Side-chain swaps in a minibinder against an Alphaproteobacteria toxin

A loop tryptophan marked one end of the site on the target, a toxin from Alphaproteobacteria. The site also took in a short strand and helices rich in acidic residues. The binder had 64 residues and faced this surface with two helices. All structures and binding outcomes here were computed predictions, and none was measured.

Target: MKALSFSPRAEADIDGIWDYSAENWGPDQADRYTDEIRDACHALASGGKQGRVTNVRPGYRKCPTGSHVIYFRDRGDWLEIIRVLHTAQDAERHL

Starting binder: SNEILRVIESFPERIIRVARELVRKLRDGSKGREEKREIAKRAIKRLGFLTSILISFIKLYASQ

A model of the two together, with the target as the first chain:
Amino acid sequence: MKALSFSPRAEADIDGIWDYSAENWGPDQADRYTDEIRDACHALASGGKQGRVTNVRPGYRKCPTGSHVIYFRDRGDWLEIIRVLHTAQDAERHL
Amino acid sequence: SNEILRVIESFPERIIRVARELVRKLRDGSKGREEKREIAKRAIKRLGFLTSILISFIKLYASQ
Repeated sequence: MKALSFSPRAEADIDGIWDYSAENWGPDQADRYTDEIRDACHALASGGKQGRVTNVRPGYRKCPTGSHVIYFRDRGDWLEIIRVLHTAQDAERHL
Repeated sequence: SNEILRVIESFPERIIRVARELVRKLRDGSKGREEKREIAKRAIKRLGFLTSILISFIKLYASQ
């Protein structure tokens, strides 16, 4: 199982998702949804999820979860979560 | 390696930022008791998450 890191932008993405979710569905649902995203990230690091290659950036992979897509890359010794973007967002502009 | 240590080095500032935001929100006189409880619970969760990542990188460094 590889160690897992989150870039500062990915941390901000998850914080924003929590804020939006809490405002619309309450803090308990926001916790559950962002926990689902974090669990998917851990599964990517452990090999429980693989993700798909993306042509937006060389070396990047993506994995959908809920209404968001996790963008990540393998740094050899660890997995790095780069962004967590809504499915409607343009990955090319936001990566 | 030096890249692992650079990741570890980034964590003090990340943790301090969470704590400063928490204090600012708890000092906001317009917020009620229940809202402040929820703010504190979120900060605990964010710090726990940051701490778990930091521990993982310390373990990675020690395994080199």

Each candidate carried swaps in the reference, the best binder up to that point.

1. The E38Q+F49Q form was predicted to grip the target less tightly. Binder F49 had rested against target F6 and R38, while binder E38 only grazed target P27. The candidate could not be placed reliably, so its contacts offered no explanation. The starting binder remained the reference.

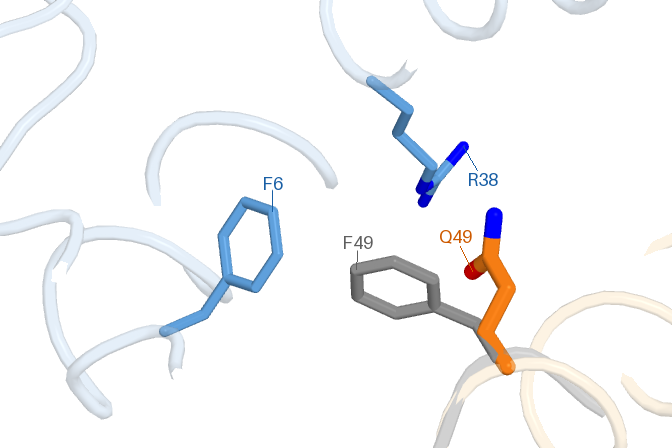
F49Q overlaid on the earlier pose near target F6 and R38, with the old side chain gray, the new one orange and target residues blue. Here and below, any dashes link polar atoms that lie close in one sampled model; a bond that most other predictions lack is treated as absent in the text.

2. F11Y+E38Q rendered the binder far more potent in predicted binding. Binder F11 had lacked a steady partner, whereas tyrosine, with its added hydroxyl, hydrogen-bonded to the backbone of target F6. Position 38 stayed peripheral. Binder R42 gained a salt bridge to target D19, and binder F57 reached target L4. The hydrogen bond was a plausible contributor, though neither swap was isolated. Both were carried forward.

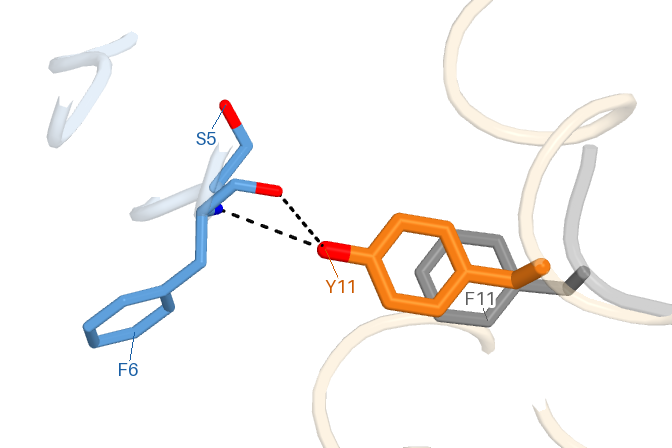
F11Y beside target S5 and F6.

3. For the binder carrying R46K+F49Q, modelled association was favored over the reference. Lysine preserved the salt bridge to target D15. Glutamine gave up packing on target F6 but lay against target R38 and hydrogen-bonded to it, a reasonable match of amide to arginine. Since F49Q had also appeared in the losing first candidate, any benefit might have depended on the accompanying residues. This candidate became the reference.

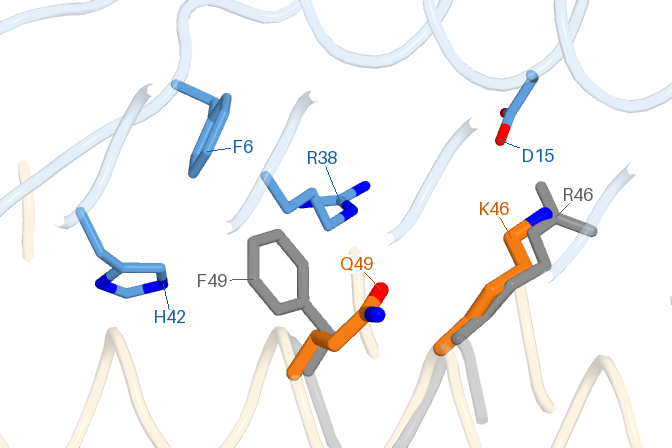
F49Q and R46K with target F6, D15, R38 and H42.

4. The R14L+L50H swaps sharply reduced predicted affinity. Binder R14 had hydrogen-bonded to the backbone of target F6 and leaned on target P8. Leucine, whose side chain cannot donate that bond, merely brushed target E11. Binder H50 made fuller contact with that glutamate, apparently without compensating. Both swaps were dropped.

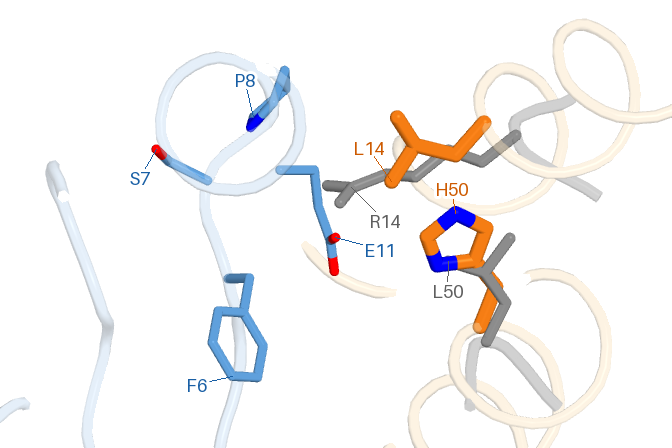
R14L and L50H with target F6, S7, P8 and E11.

5. Introduced into the reference, Q49T+L50A produced a loss in computed binding. The shorter threonine scarcely reached target R38 and lost the hydrogen bond, while alanine gave up a faint contact with target E11. New contacts from binder Q38 and K41 to target P27 and D31, respectively, did not appear to offset this. The reference stood.

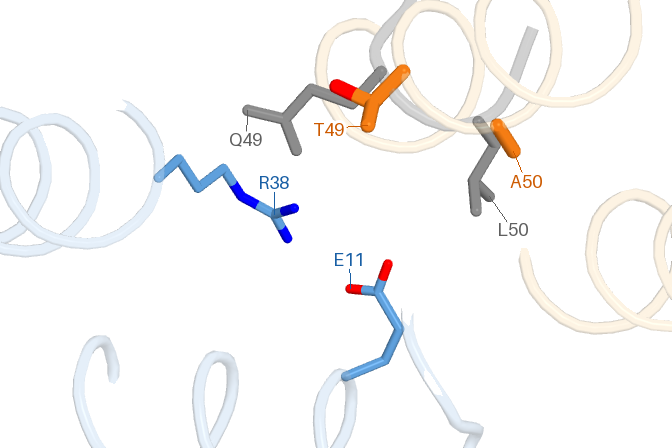
Q49T and L50A near target E11 and R38.

6. L50H+I53T+K59E against the reference was a tie in predicted binding. Histidine settled against target E11, threonine lost isoleucine's packing on target F6, and position 59 stayed out of contact. Binder R14 also slipped off target P8. Gains and losses may have cancelled, and nothing was kept.

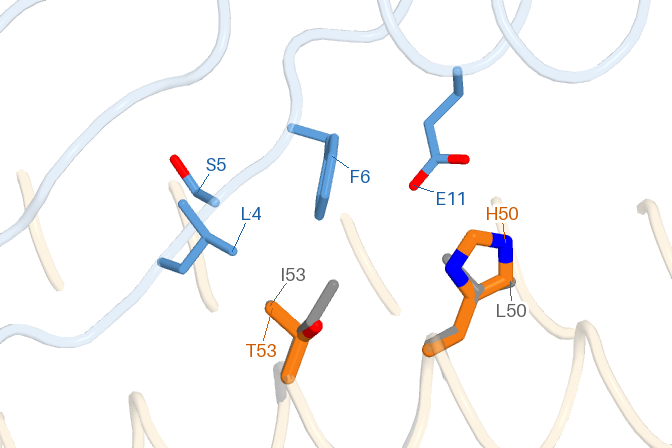
I53T and L50H with target L4, S5, F6 and E11.

7. The L50F+F57Y form was predicted to grip far less tightly. Tyrosine retained the packing on target A3, L4, S5 and W78 and added a hydrogen bond to the target S5 backbone. Binder F50 met target E11, while binder R14 left target P8. That loss had been tolerated in candidate 6, so the contacts did not explain so large a drop. The pair was discarded.

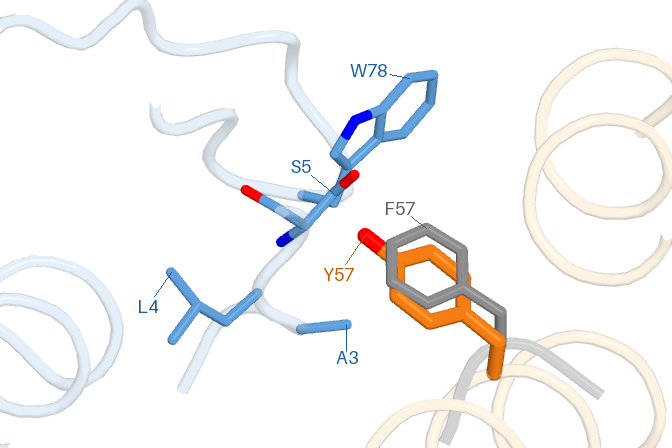
F57Y among target A3, L4, S5 and W78.

8. Y11R+R14V+Q49E rendered the binder far less potent in modelled binding. Binder Y11 only skimmed the target strand in this reference, and arginine did no more. Valine lost the contacts with target F6 and P8, and glutamate left target R38 for a hydrogen bond to target H42. Binder K41 gained salt bridges to target D28 and D31, but the losses seemingly outweighed them. The reference was unchanged.

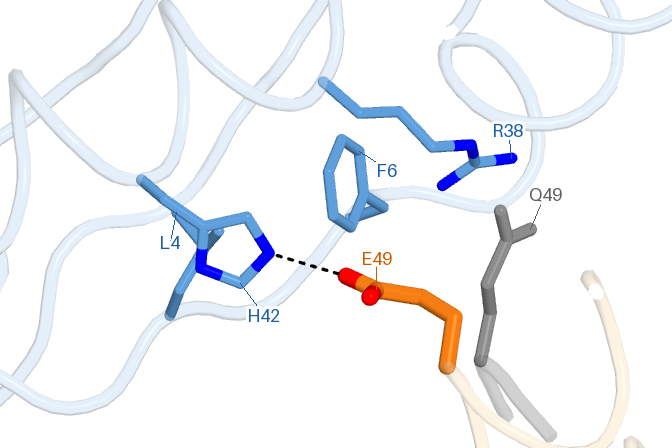
Q49E with target L4, F6, R38 and H42.

9. With S30R+K31Y+L50H, predicted association was on par with the reference, which was retained. Neither binder loop position engaged the target before or after. Histidine again lay on target E11 as binder R14 lost target P8. This second tie involving L50H pointed to R14L as the likelier cause of the drop in candidate 4.

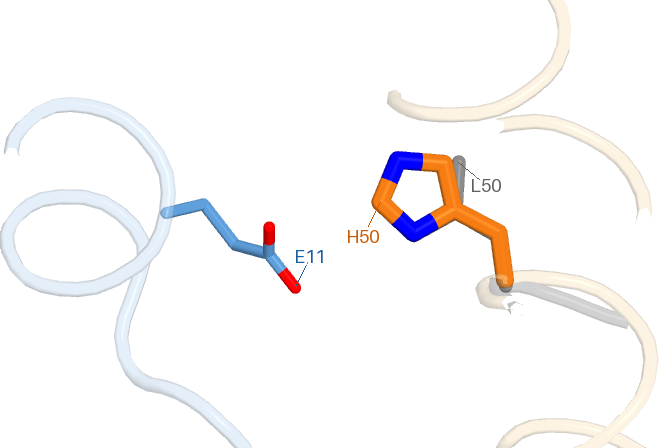
L50H beside target E11.

10. The V7I+K46R+Q49E swaps reduced computed affinity. Isoleucine covered target W78 as valine had. Arginine bridged target E11 as well as D15, but sat near the similarly charged target R38. Glutamate formed a salt bridge with target R38 while approaching the acidic target D35. Repulsion on this mixed-charge surface may have outweighed the added bridges. None of the swaps was kept.

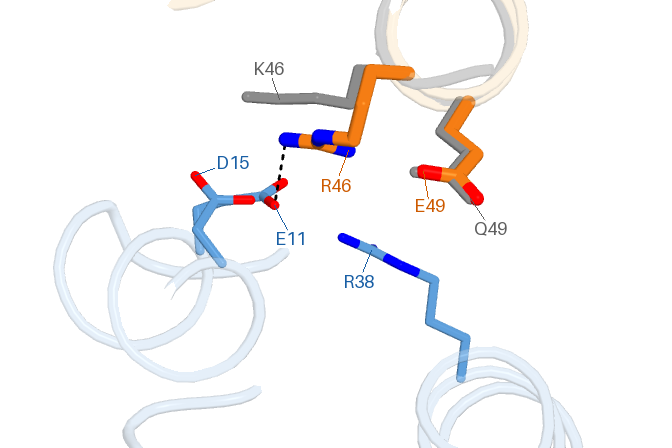
K46R and Q49E with target E11, D15 and R38.

11. Introduced into the reference, Y11F+F57Y produced a large loss in predicted binding and was set aside. The swaps removed a hydroxyl near target S5 and F6 and added one to the ring that had covered target A3, L4, S5 and W78. No trustworthy pose emerged. F57Y had now featured in two large losses, suggesting a preference for phenylalanine, although it was never tested alone.

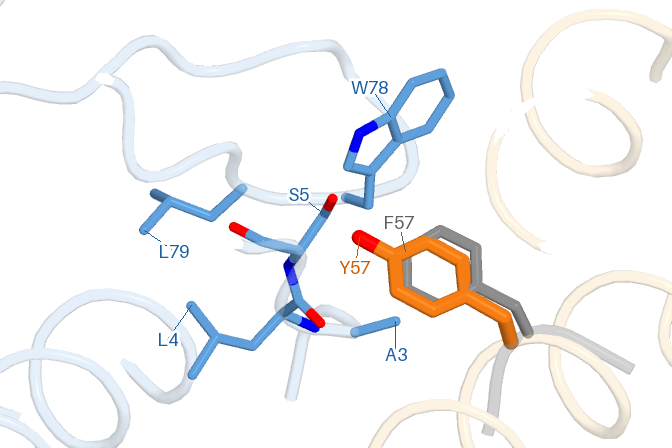
F57Y with target A3, L4, S5, W78 and L79.

12. A19S+R20E against the reference came out even in computed binding. Neither position had a lasting target contact in either form. Binder Y11 regained its hydrogen bond to the target F6 backbone without evident benefit, and the reference stayed.

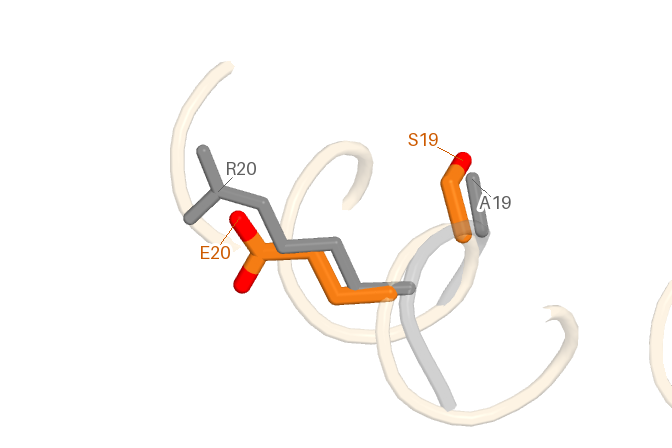
A19S and R20E, with no target residue near enough to draw.

13. The E3W+I4L+R14M form was modelled as gripping far less tightly. Tryptophan lay against target D77 and W78 but forfeited the salt bridge to target R75, and leucine lost isoleucine's contact with target W78. Methionine touched target P8 and E11 but lacked arginine's bond to the target F6 backbone, although binder Y11 bonded there. Any of these losses could have contributed, and the candidate was dropped.

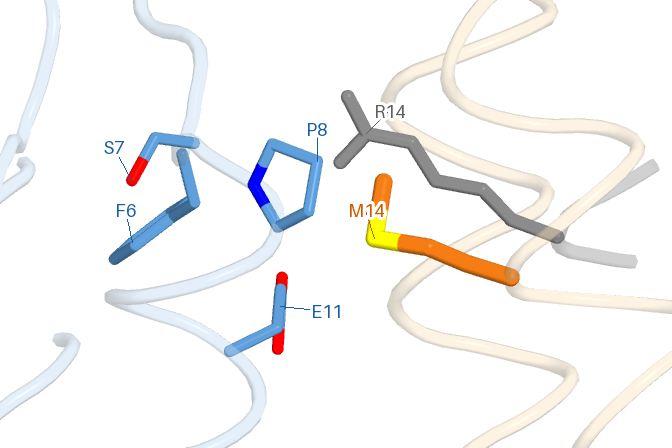
R14M with target F6, S7, P8 and E11.

14. I4V+Q64V left the binder neither more nor less potent in predicted binding. Binder V4 still rested on target W78, suggesting that a smaller branched side chain sufficed. Position 64 lost only a glancing contact with target D77. Neither swap was adopted.

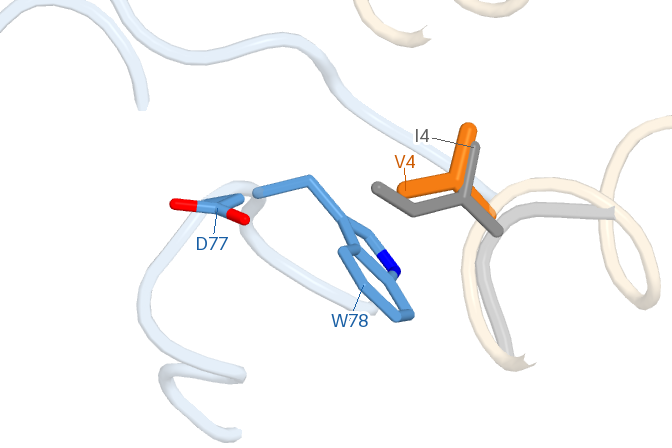
I4V near target D77 and W78.

15. For the binder carrying P12I+A19S+S30R, computed association was favored over the reference. None of these positions held a steady target contact before or after, but binder Y11 recovered its bond to the target F6 backbone. A19S and S30R had each appeared in ties, so one inference was that replacing proline, a poor helix former, steadied the first helix. All three swaps were carried forward.

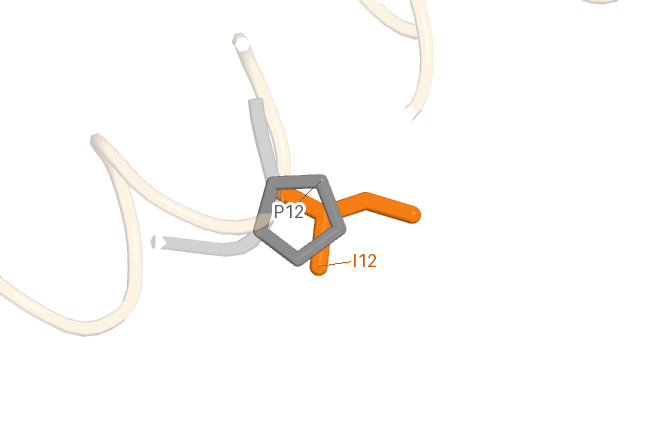
P12I, with no target residue close enough to show.

16. The V7A+R14G+K45E swaps greatly reduced predicted affinity, and no reliable pose was found. In the reference, binder V7 had covered target W78, binder R14 had held target F6 and P8, and binder K45 had paired with target D31 and D35. Trimming the first two and reversing the charge of the third plausibly weakened all three patches. The reference stood.

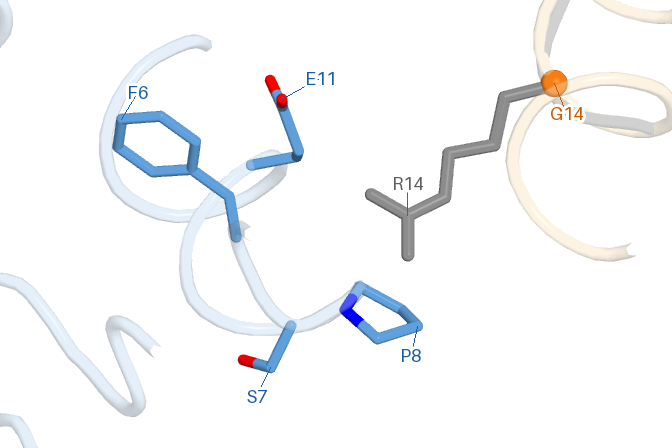
R14G overlaid on the earlier pose near target F6, S7, P8 and E11.

Candidate 15 was the best design overall. It carried F11Y+P12I+A19S+S30R+E38Q+R46K+F49Q and was predicted to bind far better than the start, with a confidently modelled interface.

Final binder: SNEILRVIESYIERIIRVSRELVRKLRDGRKGREEKRQIAKRAIKKLGQLTSILISFIKLYASQ

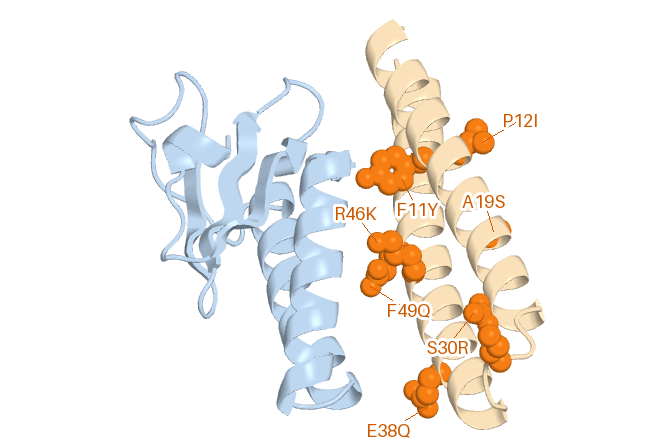
The final complex, with the target pale blue, the binder pale orange and side chains that differ from the start as orange spheres.

The predictions favored hydrogen-bond donors, binder Y11 and R14, facing the backbone of target F6. They also favored nonpolar cover nearby: binder I4, V7, F57 and L60 around target W78, with F57 extending along the strand. Binder I53 covered target F6, though threonine there appeared in a tie. Complementary charges completed the interface, with binder E3 at target R75, binder K45 at target D31 and D35, and binder K46 at target E11 and D15. The neutral binder Q49 met target R38, and binder R42 lay on target W18.

The clearest thing to avoid was replacing binder R14, which accompanied a large predicted loss every time. F57Y, Q49E and Q49T also appeared only in losing candidates, while a first helix without P12 may have helped. Because every candidate combined swaps, these preferences for single positions remained inferences.